Nanobody design against a Flavobacterium four helix bundle protein

Target, a four helix bundle protein from Flavobacterium: MDENNSRITSKIVDNGTTDKPLNTKWDKCLIDYNNYTKEYIKHYKKSIEGNSNSLSKYPYMKAKSEALCAQLFDAQEKNFLTKKQIKMICKIQIKIANTCLT

Starting nanobody binder, numbered sequentially along the chain: EVQLVESGGGLVQPGGSLRLSCAASGFTVSRYPMAWFRQAPGKEREGVSGIFLYVDISYYADSVKGRFTISSDNAKNTVYLQMNSLRPEDTAVYYCARIRLIILLLPPNGKPSYWGKGTLVTVSS

In silico complex, binder last:
Amino acid sequence: MDENNSRITSKIVDNGTTDKPLNTKWDKCLIDYNNYTKEYIKHYKKSIEGNSNSLSKYPYMKAKSEALCAQLFDAQEKNFLTKKQIKMICKIQIKIANTCLT
Amino acid sequence: EVQLVESGGGLVQPGGSLRLSCAASGFTVSRYPMAWFRQAPGKEREGVSGIFLYVDISYYADSVKGRFTISSDNAKNTVYLQMNSLRPEDTAVYYCARIRLIILLLPPNGKPSYWGKGTLVTVSS
């Protein structure tokens, strides 16, 4: 049952759908974007409550999230992203807006 | 050439309804994120609602949820904003925009790719 890690690469290759190496790069970029965004949101909320550790950390998390967002914007402009990847960006953006901007 | 032409604005009493239209040319609306923004006198332009049919997403600002509905007609290459239960604070110039990626609010450093010229909505007795 725990063979999925050893077979993930072969499953992607064997499905008859050719994912370009750039799509694997963009999946990683999206995972990082999501993770830094979660950390940014978490530390932003705590910093508003007066947590000094979070106040020092949230600008770094915000900067990493924004840098990854910029890379994803560029990739979308160049048509490098799949429909699924684009949808994930949209969901992350909606979460940010619901938490940090309103 | 990309063009966005808004129509359907006007004067309406509180509680009334209007449907705004954004006729697009030069691109297919279902392939790009599209959004409505508004700007009241003396205020910053703010996001109202957006739609990205390519990924089957639509979204609304909290102030309009349950009252406004965004939609599109692909055959007419047109995006609509149905505005119900209108309030005086909805008075603004409404703009249609094609944006680069979905952003619920207008980002300070980012601009949409293209804007319409706007249509005025006045909600007053």

Every structure and outcome here is a computed prediction that has not been tested by experiment.

1. Problem: How does the starting binder fare with F52I/I103K, one swap in CDR2 and one in CDR3? Solution: It ranks far lower, and the start is kept. Binder F52 originally rests against target I86 and C90, while binder I103 grazes target F73 and Q93. The variant cannot be placed reliably on the target, so the lost ring, the added charge or both could be responsible.

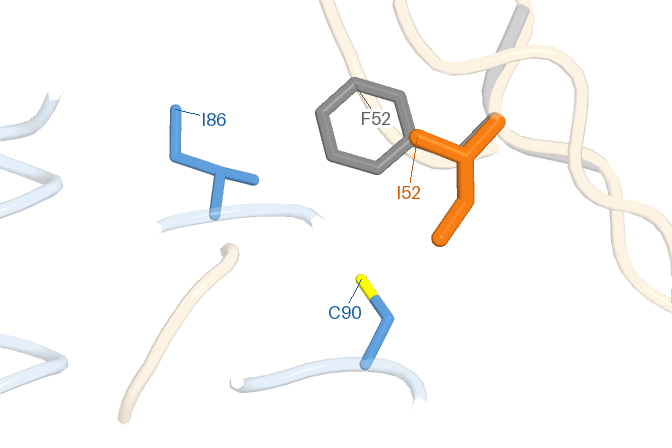
F52I overlaid on the earlier pose near target I86 and C90, with the old side chain gray, the new one orange and target residues blue. Throughout, dashed lines are the polar contacts of just the one model drawn; the text goes by what most predictions agree on, which may be fewer bonds.

2. Problem: What if F52I comes with a different partner, as F52I/R100K? Solution: This ranks lower than the start. Isoleucine keeps target C90 but loses I86, and lysine gives up arginine's faint contacts with target F73, Q76 and E77. The pose shifts, parting binder Y54 from target K83 and breaking binder V55's backbone hydrogen bond to target K87. The ring at binder 52 may help seat CDR2.

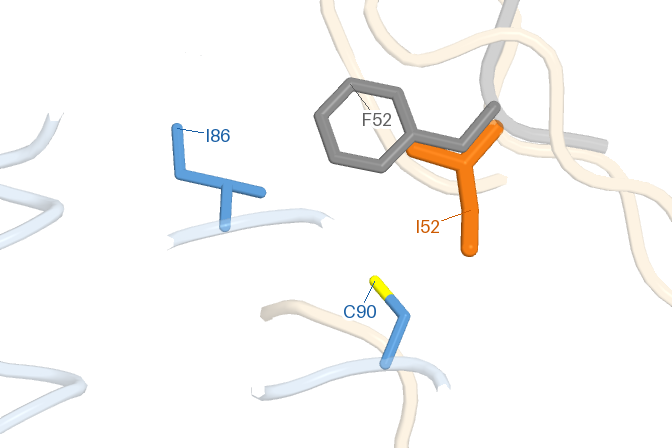
F52I beside target I86 and C90.

3. Problem: Where does V55L/L104R land? Solution: It ranks far below the start. Binder V55 had nestled among target K83, I86 and K87, and binder L104 lay against target I94. No dependable pose emerges after the swaps. Leucine might crowd valine's niche, and charged arginine seems a poor partner for isoleucine, but neither effect is isolated.

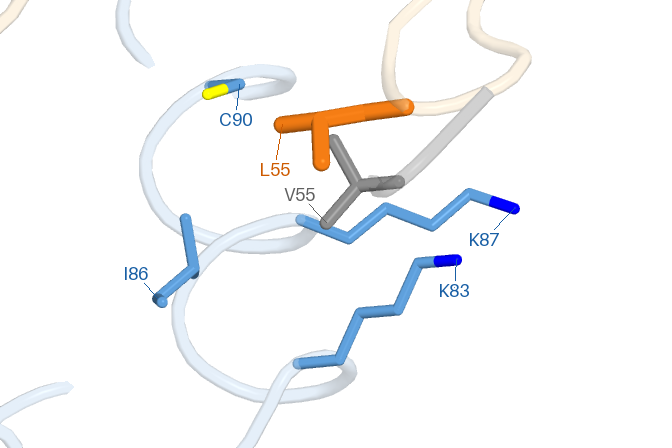
V55L among target K83, I86, K87 and C90.

4. Problem: What do bulky rings and an acid do in Y54W/V55D/I102F? Solution: The variant ranks far lower than the start. Binder Y54 and V55 both covered target K83 and I86, while binder I102 skimmed target C90 and Q93. Aspartate might seem suited to the target's lysines, but it removes nonpolar surface from beside I86. That reading is tentative, since the new placement is uncertain.

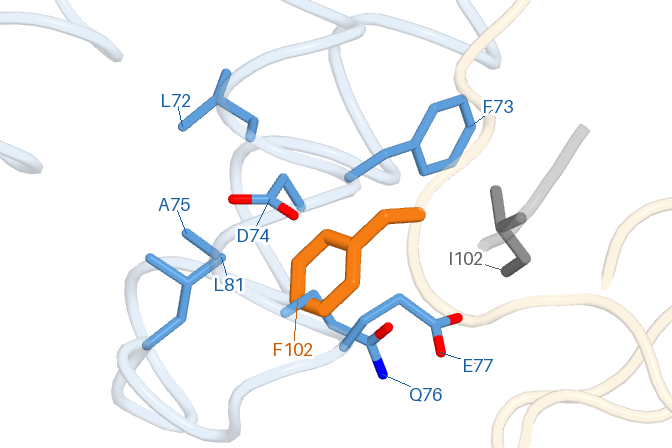
I102F overlaid on the earlier pose, near target F73, Q76 and E77.

5. Problem: Suppose one side chain grows and another shrinks, in V55Y/L104S. What follows? Solution: The design ranks far lower than the start, and its position on the target is unresolved. Tyrosine may be too large for valine's place by target K83, I86 and K87, while small, polar serine offers little to replace leucine against target I94.

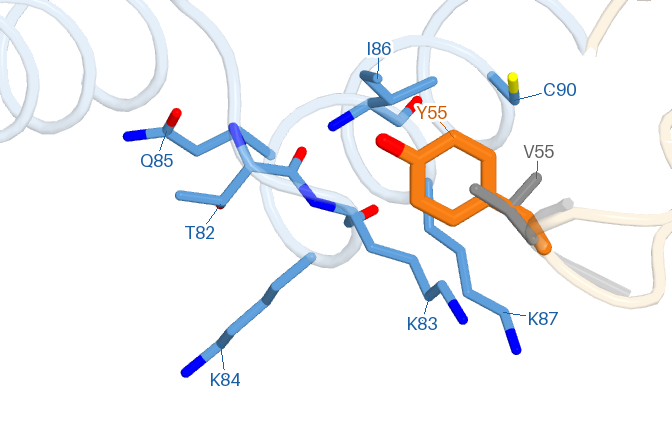
V55Y overlaid on the earlier pose, near target K83, I86 and K87.

6. Problem: How does D56W/L101I/L105D compare with the start? Solution: It ranks far lower. Binder L101 had leaned on target F73 and Q76, whereas binder D56 and L105 only brushed the target's K87 and L101, respectively. With no trustworthy pose for the variant, the contacts cannot say which swap matters.

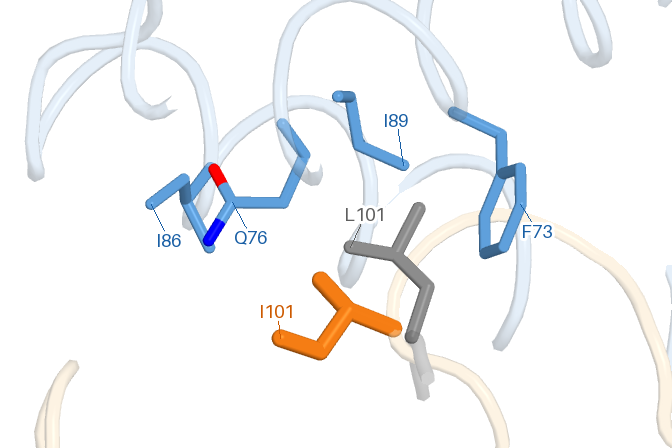
Binder L101I near target F73, Q76, I86 and I89.

7. Problem: What happens when I102G removes a CDR3 side chain? Solution: The design ranks higher and becomes the best design so far. Isoleucine lightly touched target C90 and Q93, and glycine is just as lightly engaged with target F73 and Q93. These contacts explain little. Glycine's small size and backbone freedom may let neighbouring loop residues settle against the helices.

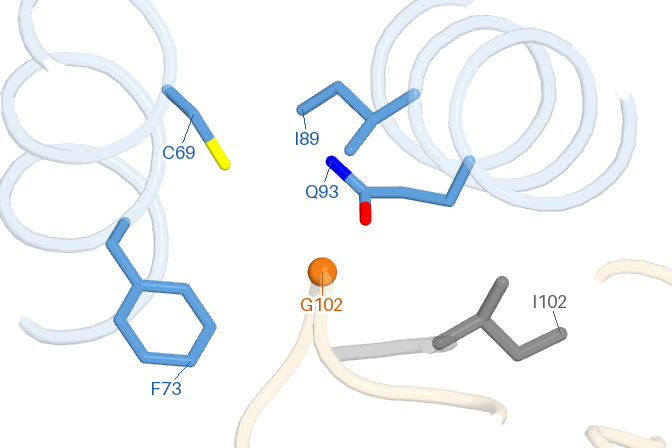
I102G near target F73, I89 and Q93, with the old binder overlaid on the new pose.

8. Problem: With G102 in place, what comes of R100K/L101H/P107R? Solution: It ranks higher, and all three swaps carry forward. Binder R100 lay against target F73, whereas the lysine forms a salt bridge with target E77. At binder 101, leucine met target F73, Q76 and I89; histidine keeps F73 and both contacts and hydrogen bonds to E77. Neither residue at binder 107 holds a lasting contact. Engaging the target's acid plausibly helps, though no single swap can take the credit.

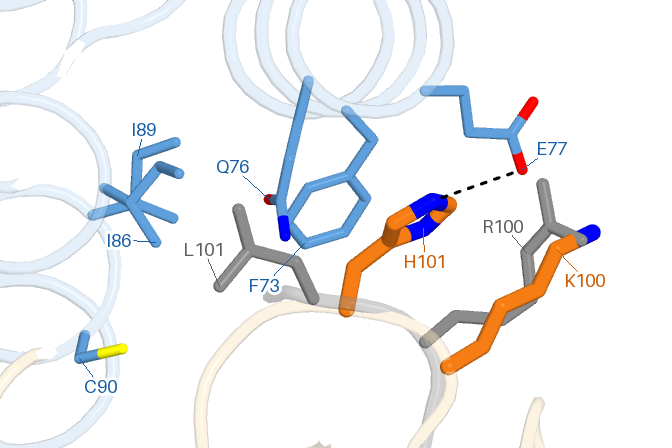
Binder R100K/L101H around target F73, Q76 and E77.

9. Problem: What does a smaller, more polar side chain do in I103T? Solution: It ranks lower than the best design so far. There, binder I103 sits against target C90 and I94 and makes a backbone hydrogen bond to target Q93. Threonine merely grazes target F73. Binder L106 gains a contact with target A97, apparently too little to repay the lost hydrophobic anchor.

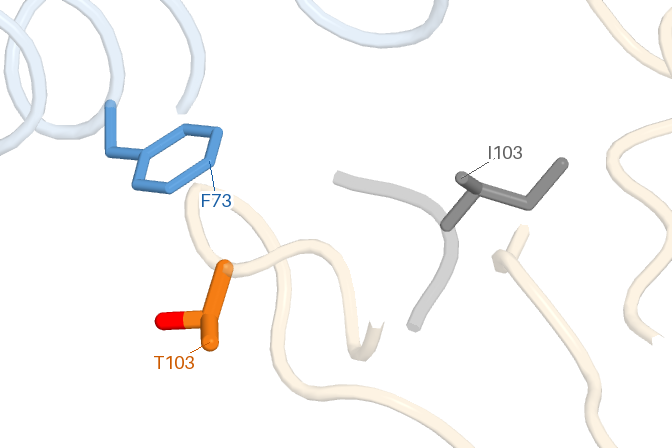
I103T near target F73, with the old binder overlaid on the new pose.

10. Problem: How does Y59W/G102I fare, enlarging a ring and restoring isoleucine? Solution: The pair ranks lower than the best design so far. Binder Y59 spans target I94 and A97, but tryptophan keeps only I94. The restored isoleucine meets target C90 more fully than glycine did, yet binder I103 loses target C90 and I94, and binder H101 no longer rests against target E77. Bulk at binder 102 may displace its neighbours.

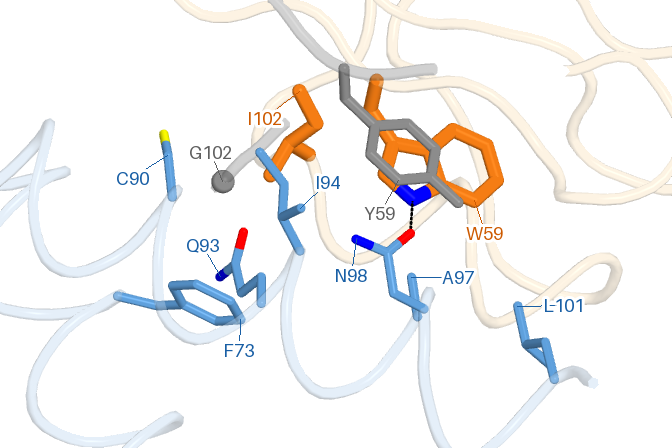
Y59W/G102I near target C90, Q93, I94 and A97.

11. Problem: What is the effect of a more polar set, F52Y/Y54D/H101S? Solution: It ranks far lower than the best design so far. Binder Y52 retains target I86 and C90 and adds a hydrogen bond to target Q76. Serine also bonds to Q76, giving up histidine's hold on target F73 and E77. Aspartate scarcely reaches target K83, where tyrosine had rested. Binder Y59 loses target A97, and binder I103 loses target C90 and I94. The lost packing seems to outweigh the new bonds.

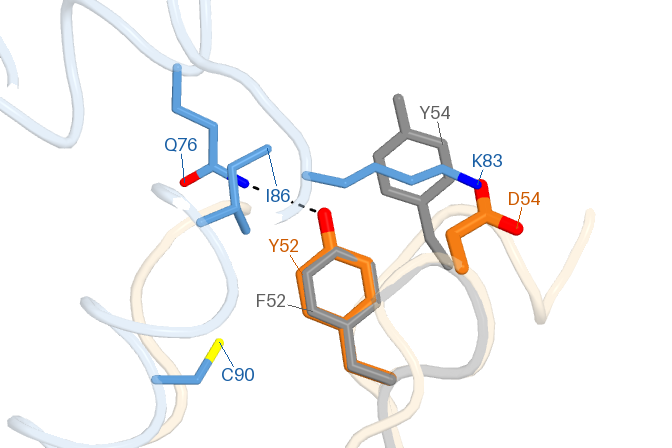
F52Y/Y54D beside target Q76, K83, I86 and C90.

12. Problem: Where would you place Y59L/G102K/I103A? Solution: It ranks far below the best design so far, and no reliable arrangement is found. The swaps trim binder Y59, which covered target I94 and A97, and binder I103, which covered target C90 and I94. They also put a long, charged chain where glycine skimmed the helices. Any of these could disturb the fit.

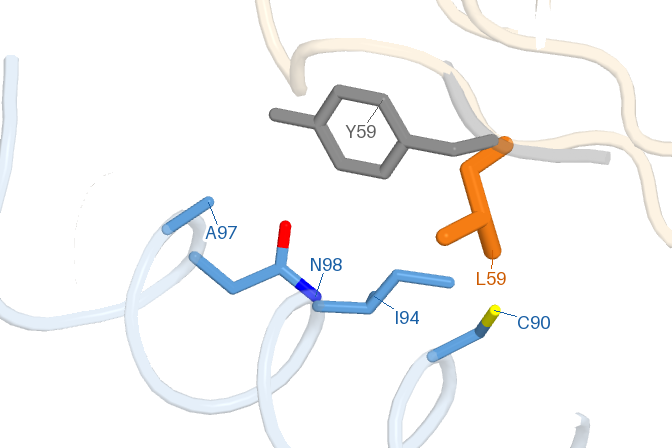
Y59L overlaid on the earlier pose, near target I94 and A97.

13. Problem: What does H101S do alone? Solution: It ranks lower than the best design so far. Serine preserves the contact with target F73 and the hydrogen bond to target E77, but lacks histidine's packing against that glutamate. Binder L104 gains target Q93, while binder I103 and L106 lose the target's I94 and L101, respectively. Histidine's shape therefore seems to matter beyond its hydrogen bond.

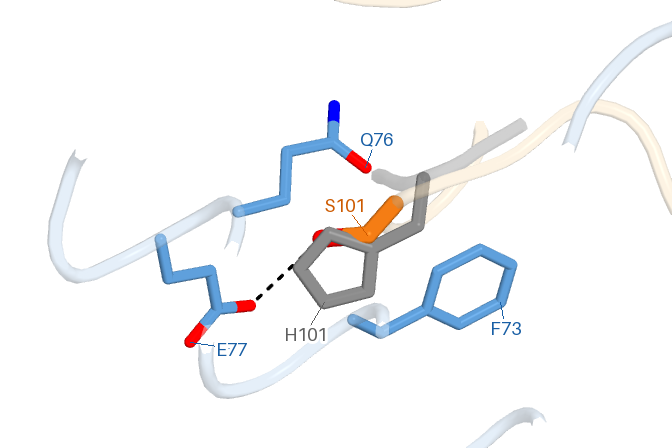
H101S beside target F73, Q76 and E77.

14. Problem: How does a more hydrophobic pair, Y54W/H101L, compare? Solution: It ranks lower than the best design so far. Tryptophan makes only glancing contact with target K83, which tyrosine covered. Leucine trades target F73 and E77 for Q76, I86 and I89, and its side chain cannot hydrogen bond. Binder K100 and L106 gain packing, but binder I57, Y59 and I103 lose target I94, A97 and C90, respectively. The new contacts may come at the expense of the wider fit.

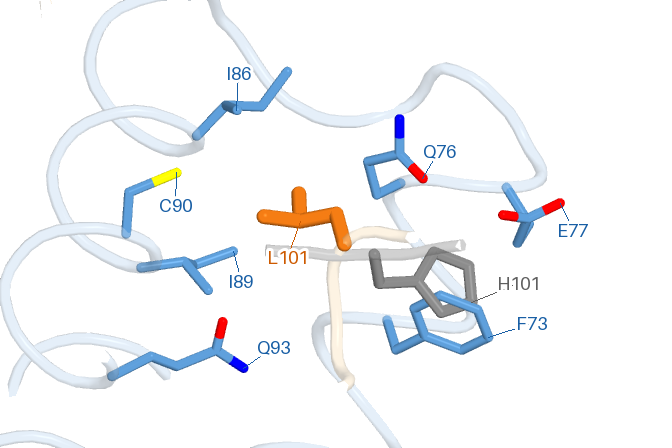
H101L among target F73, Q76, E77, I86 and I89.

15. Problem: What happens with a modest side chain, G102T? Solution: The variant ranks lower than the best design so far. Threonine presses against target F73, I89 and C90, where glycine made only light contacts. Binder I103 loses target I94, and binder R107 replaces binder L106 against target L101. As with isoleucine, more contact at binder 102 seems to cost the neighbouring residue its seat.

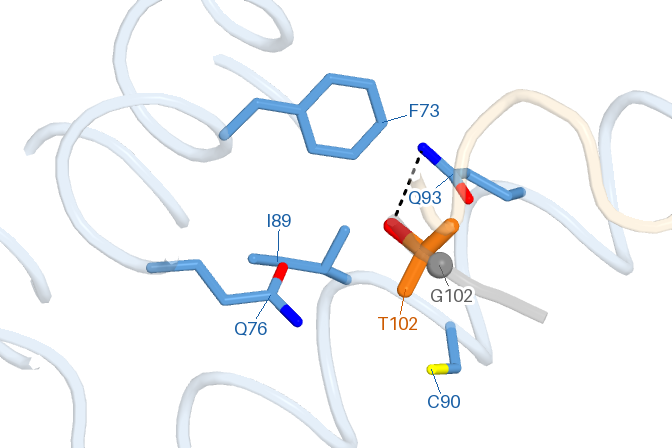
G102T near target F73, I89 and C90.

16. Problem: What if a nonpolar side chain loses its branch, in I103M? Solution: That ranks lower than the best design so far. Methionine lies against target F73 and Q76, giving up target C90, I94 and the backbone bond to Q93. Binder Y59 also loses target A97, and binder H101 loses target F73. Taken with threonine's result, this suggests that the position needs isoleucine's shape as well as its hydrophobicity.

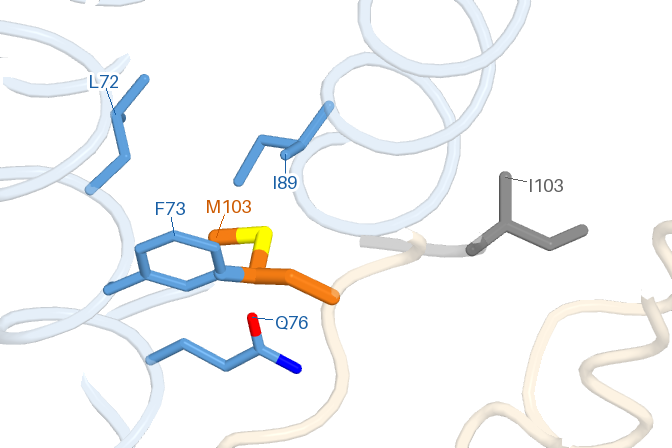
I103M near target F73 and Q76, with the old binder overlaid on the new pose.

17. Problem: What do you expect from Y54D/H101S/G110R? Solution: It ranks far lower than the best design so far. Aspartate hardly meets target K83, serine keeps none of histidine's contacts with target F73 and E77, and binder 110 has no stable partner before or after. Binder I103 moves from target C90 and I94 to F73, and binder L106 leaves target L101. An acid near a lysine, it appears, does not guarantee a salt bridge.

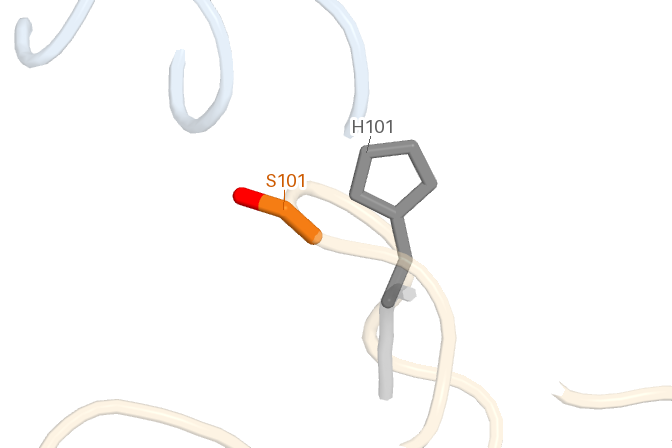
H101S with the old binder overlaid on the new pose and no target residue near enough to draw.

18. Problem: How does F52Y/S113K turn out? Solution: It ranks higher and becomes the best design so far. Tyrosine keeps phenylalanine's contacts with target I86 and C90 and adds a hydrogen bond to target Q76. Binder 113 makes no lasting contact as serine or lysine. The added bond is the likelier explanation, although the swaps are not separated. It also appeared in trial 11, suggesting that the accompanying swaps caused that drop.

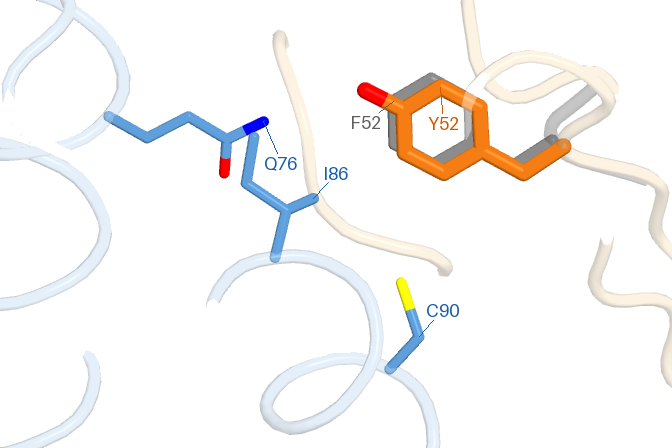
F52Y beside target Q76, I86 and C90.

19. Problem: What does Y54D/I57W do within CDR2? Solution: It ranks far lower than the best design so far and is not kept. Binder Y54 had rested on target K83, and binder I57 fitted among target K87, C90 and I94. The variant's placement is too uncertain to interpret, though losing tyrosine's ring and crowding isoleucine's site are both plausible causes.

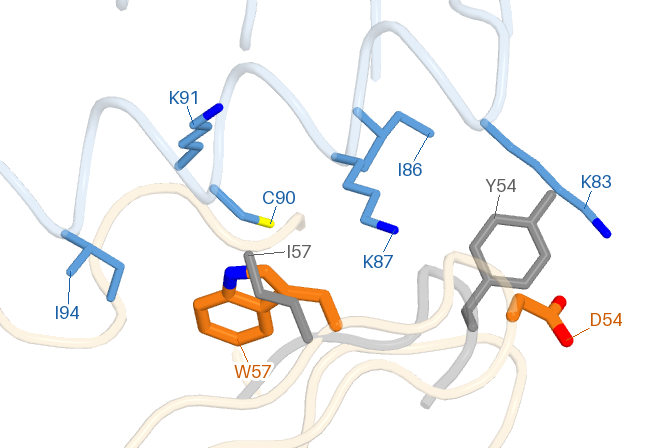
Y54D/I57W near target K83, K87, C90 and I94.

The best design overall comes from trial 18 and carries F52Y/R100K/L101H/I102G/P107R/S113K. It ranks far higher than the start, and its interface is predicted with moderate confidence.

Final sequence: EVQLVESGGGLVQPGGSLRLSCAASGFTVSRYPMAWFRQAPGKEREGVSGIYLYVDISYYADSVKGRFTISSDNAKNTVYLQMNSLRPEDTAVYYCARIKHGILLLRPNGKPKYWGKGTLVTVSS

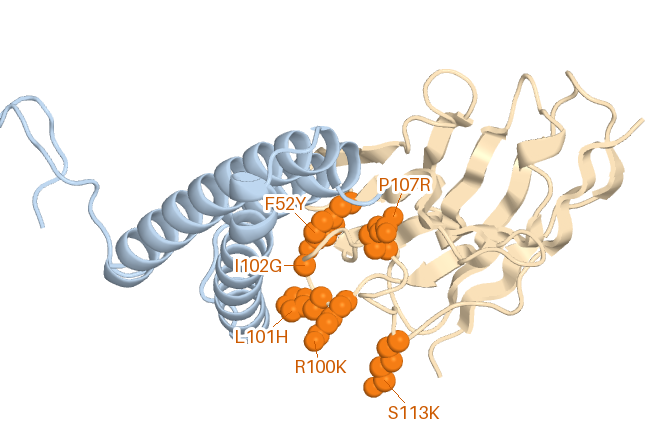
The final complex, with the target pale blue, the binder pale orange and side chains that differ from the start as orange spheres.

So what does this target want from a binder? The predictions favor a CDR2 that covers the helix from target K83 to A97 with aromatic and branched nonpolar side chains. Binder 52 suits a ring against target I86 and C90, with tyrosine also bonding to target Q76. Binder Y54 covers target K83, and binder Y59 covers target I94 and A97. Compact binder V55 and I57 fit around target K87, which also makes backbone hydrogen bonds with binder V55 and D56. Support for these preferences comes from modelled contacts and combined swaps, so each is provisional.

In CDR3, the predictions favor lysine at 100 and histidine at 101 facing target E77, glycine at 102, isoleucine at 103, and leucine at 104 against target I94. Single swaps support binder H101, G102 and I103, although I103 is not among the final model's main contacts and H101 there retains only its packing against target E77. Binder R107 and K113 have no demonstrated role.

The predictions discourage adding a side chain at binder 102, shrinking binder 101 to serine, or reshaping binder 103. Combinations that put acids or larger side chains at binder 54 or 55, tryptophan at 57 or 59, or polar residues at 104 also rank lower. Across the interface, they tend to favor polar contacts that are added while the existing packing stays in place.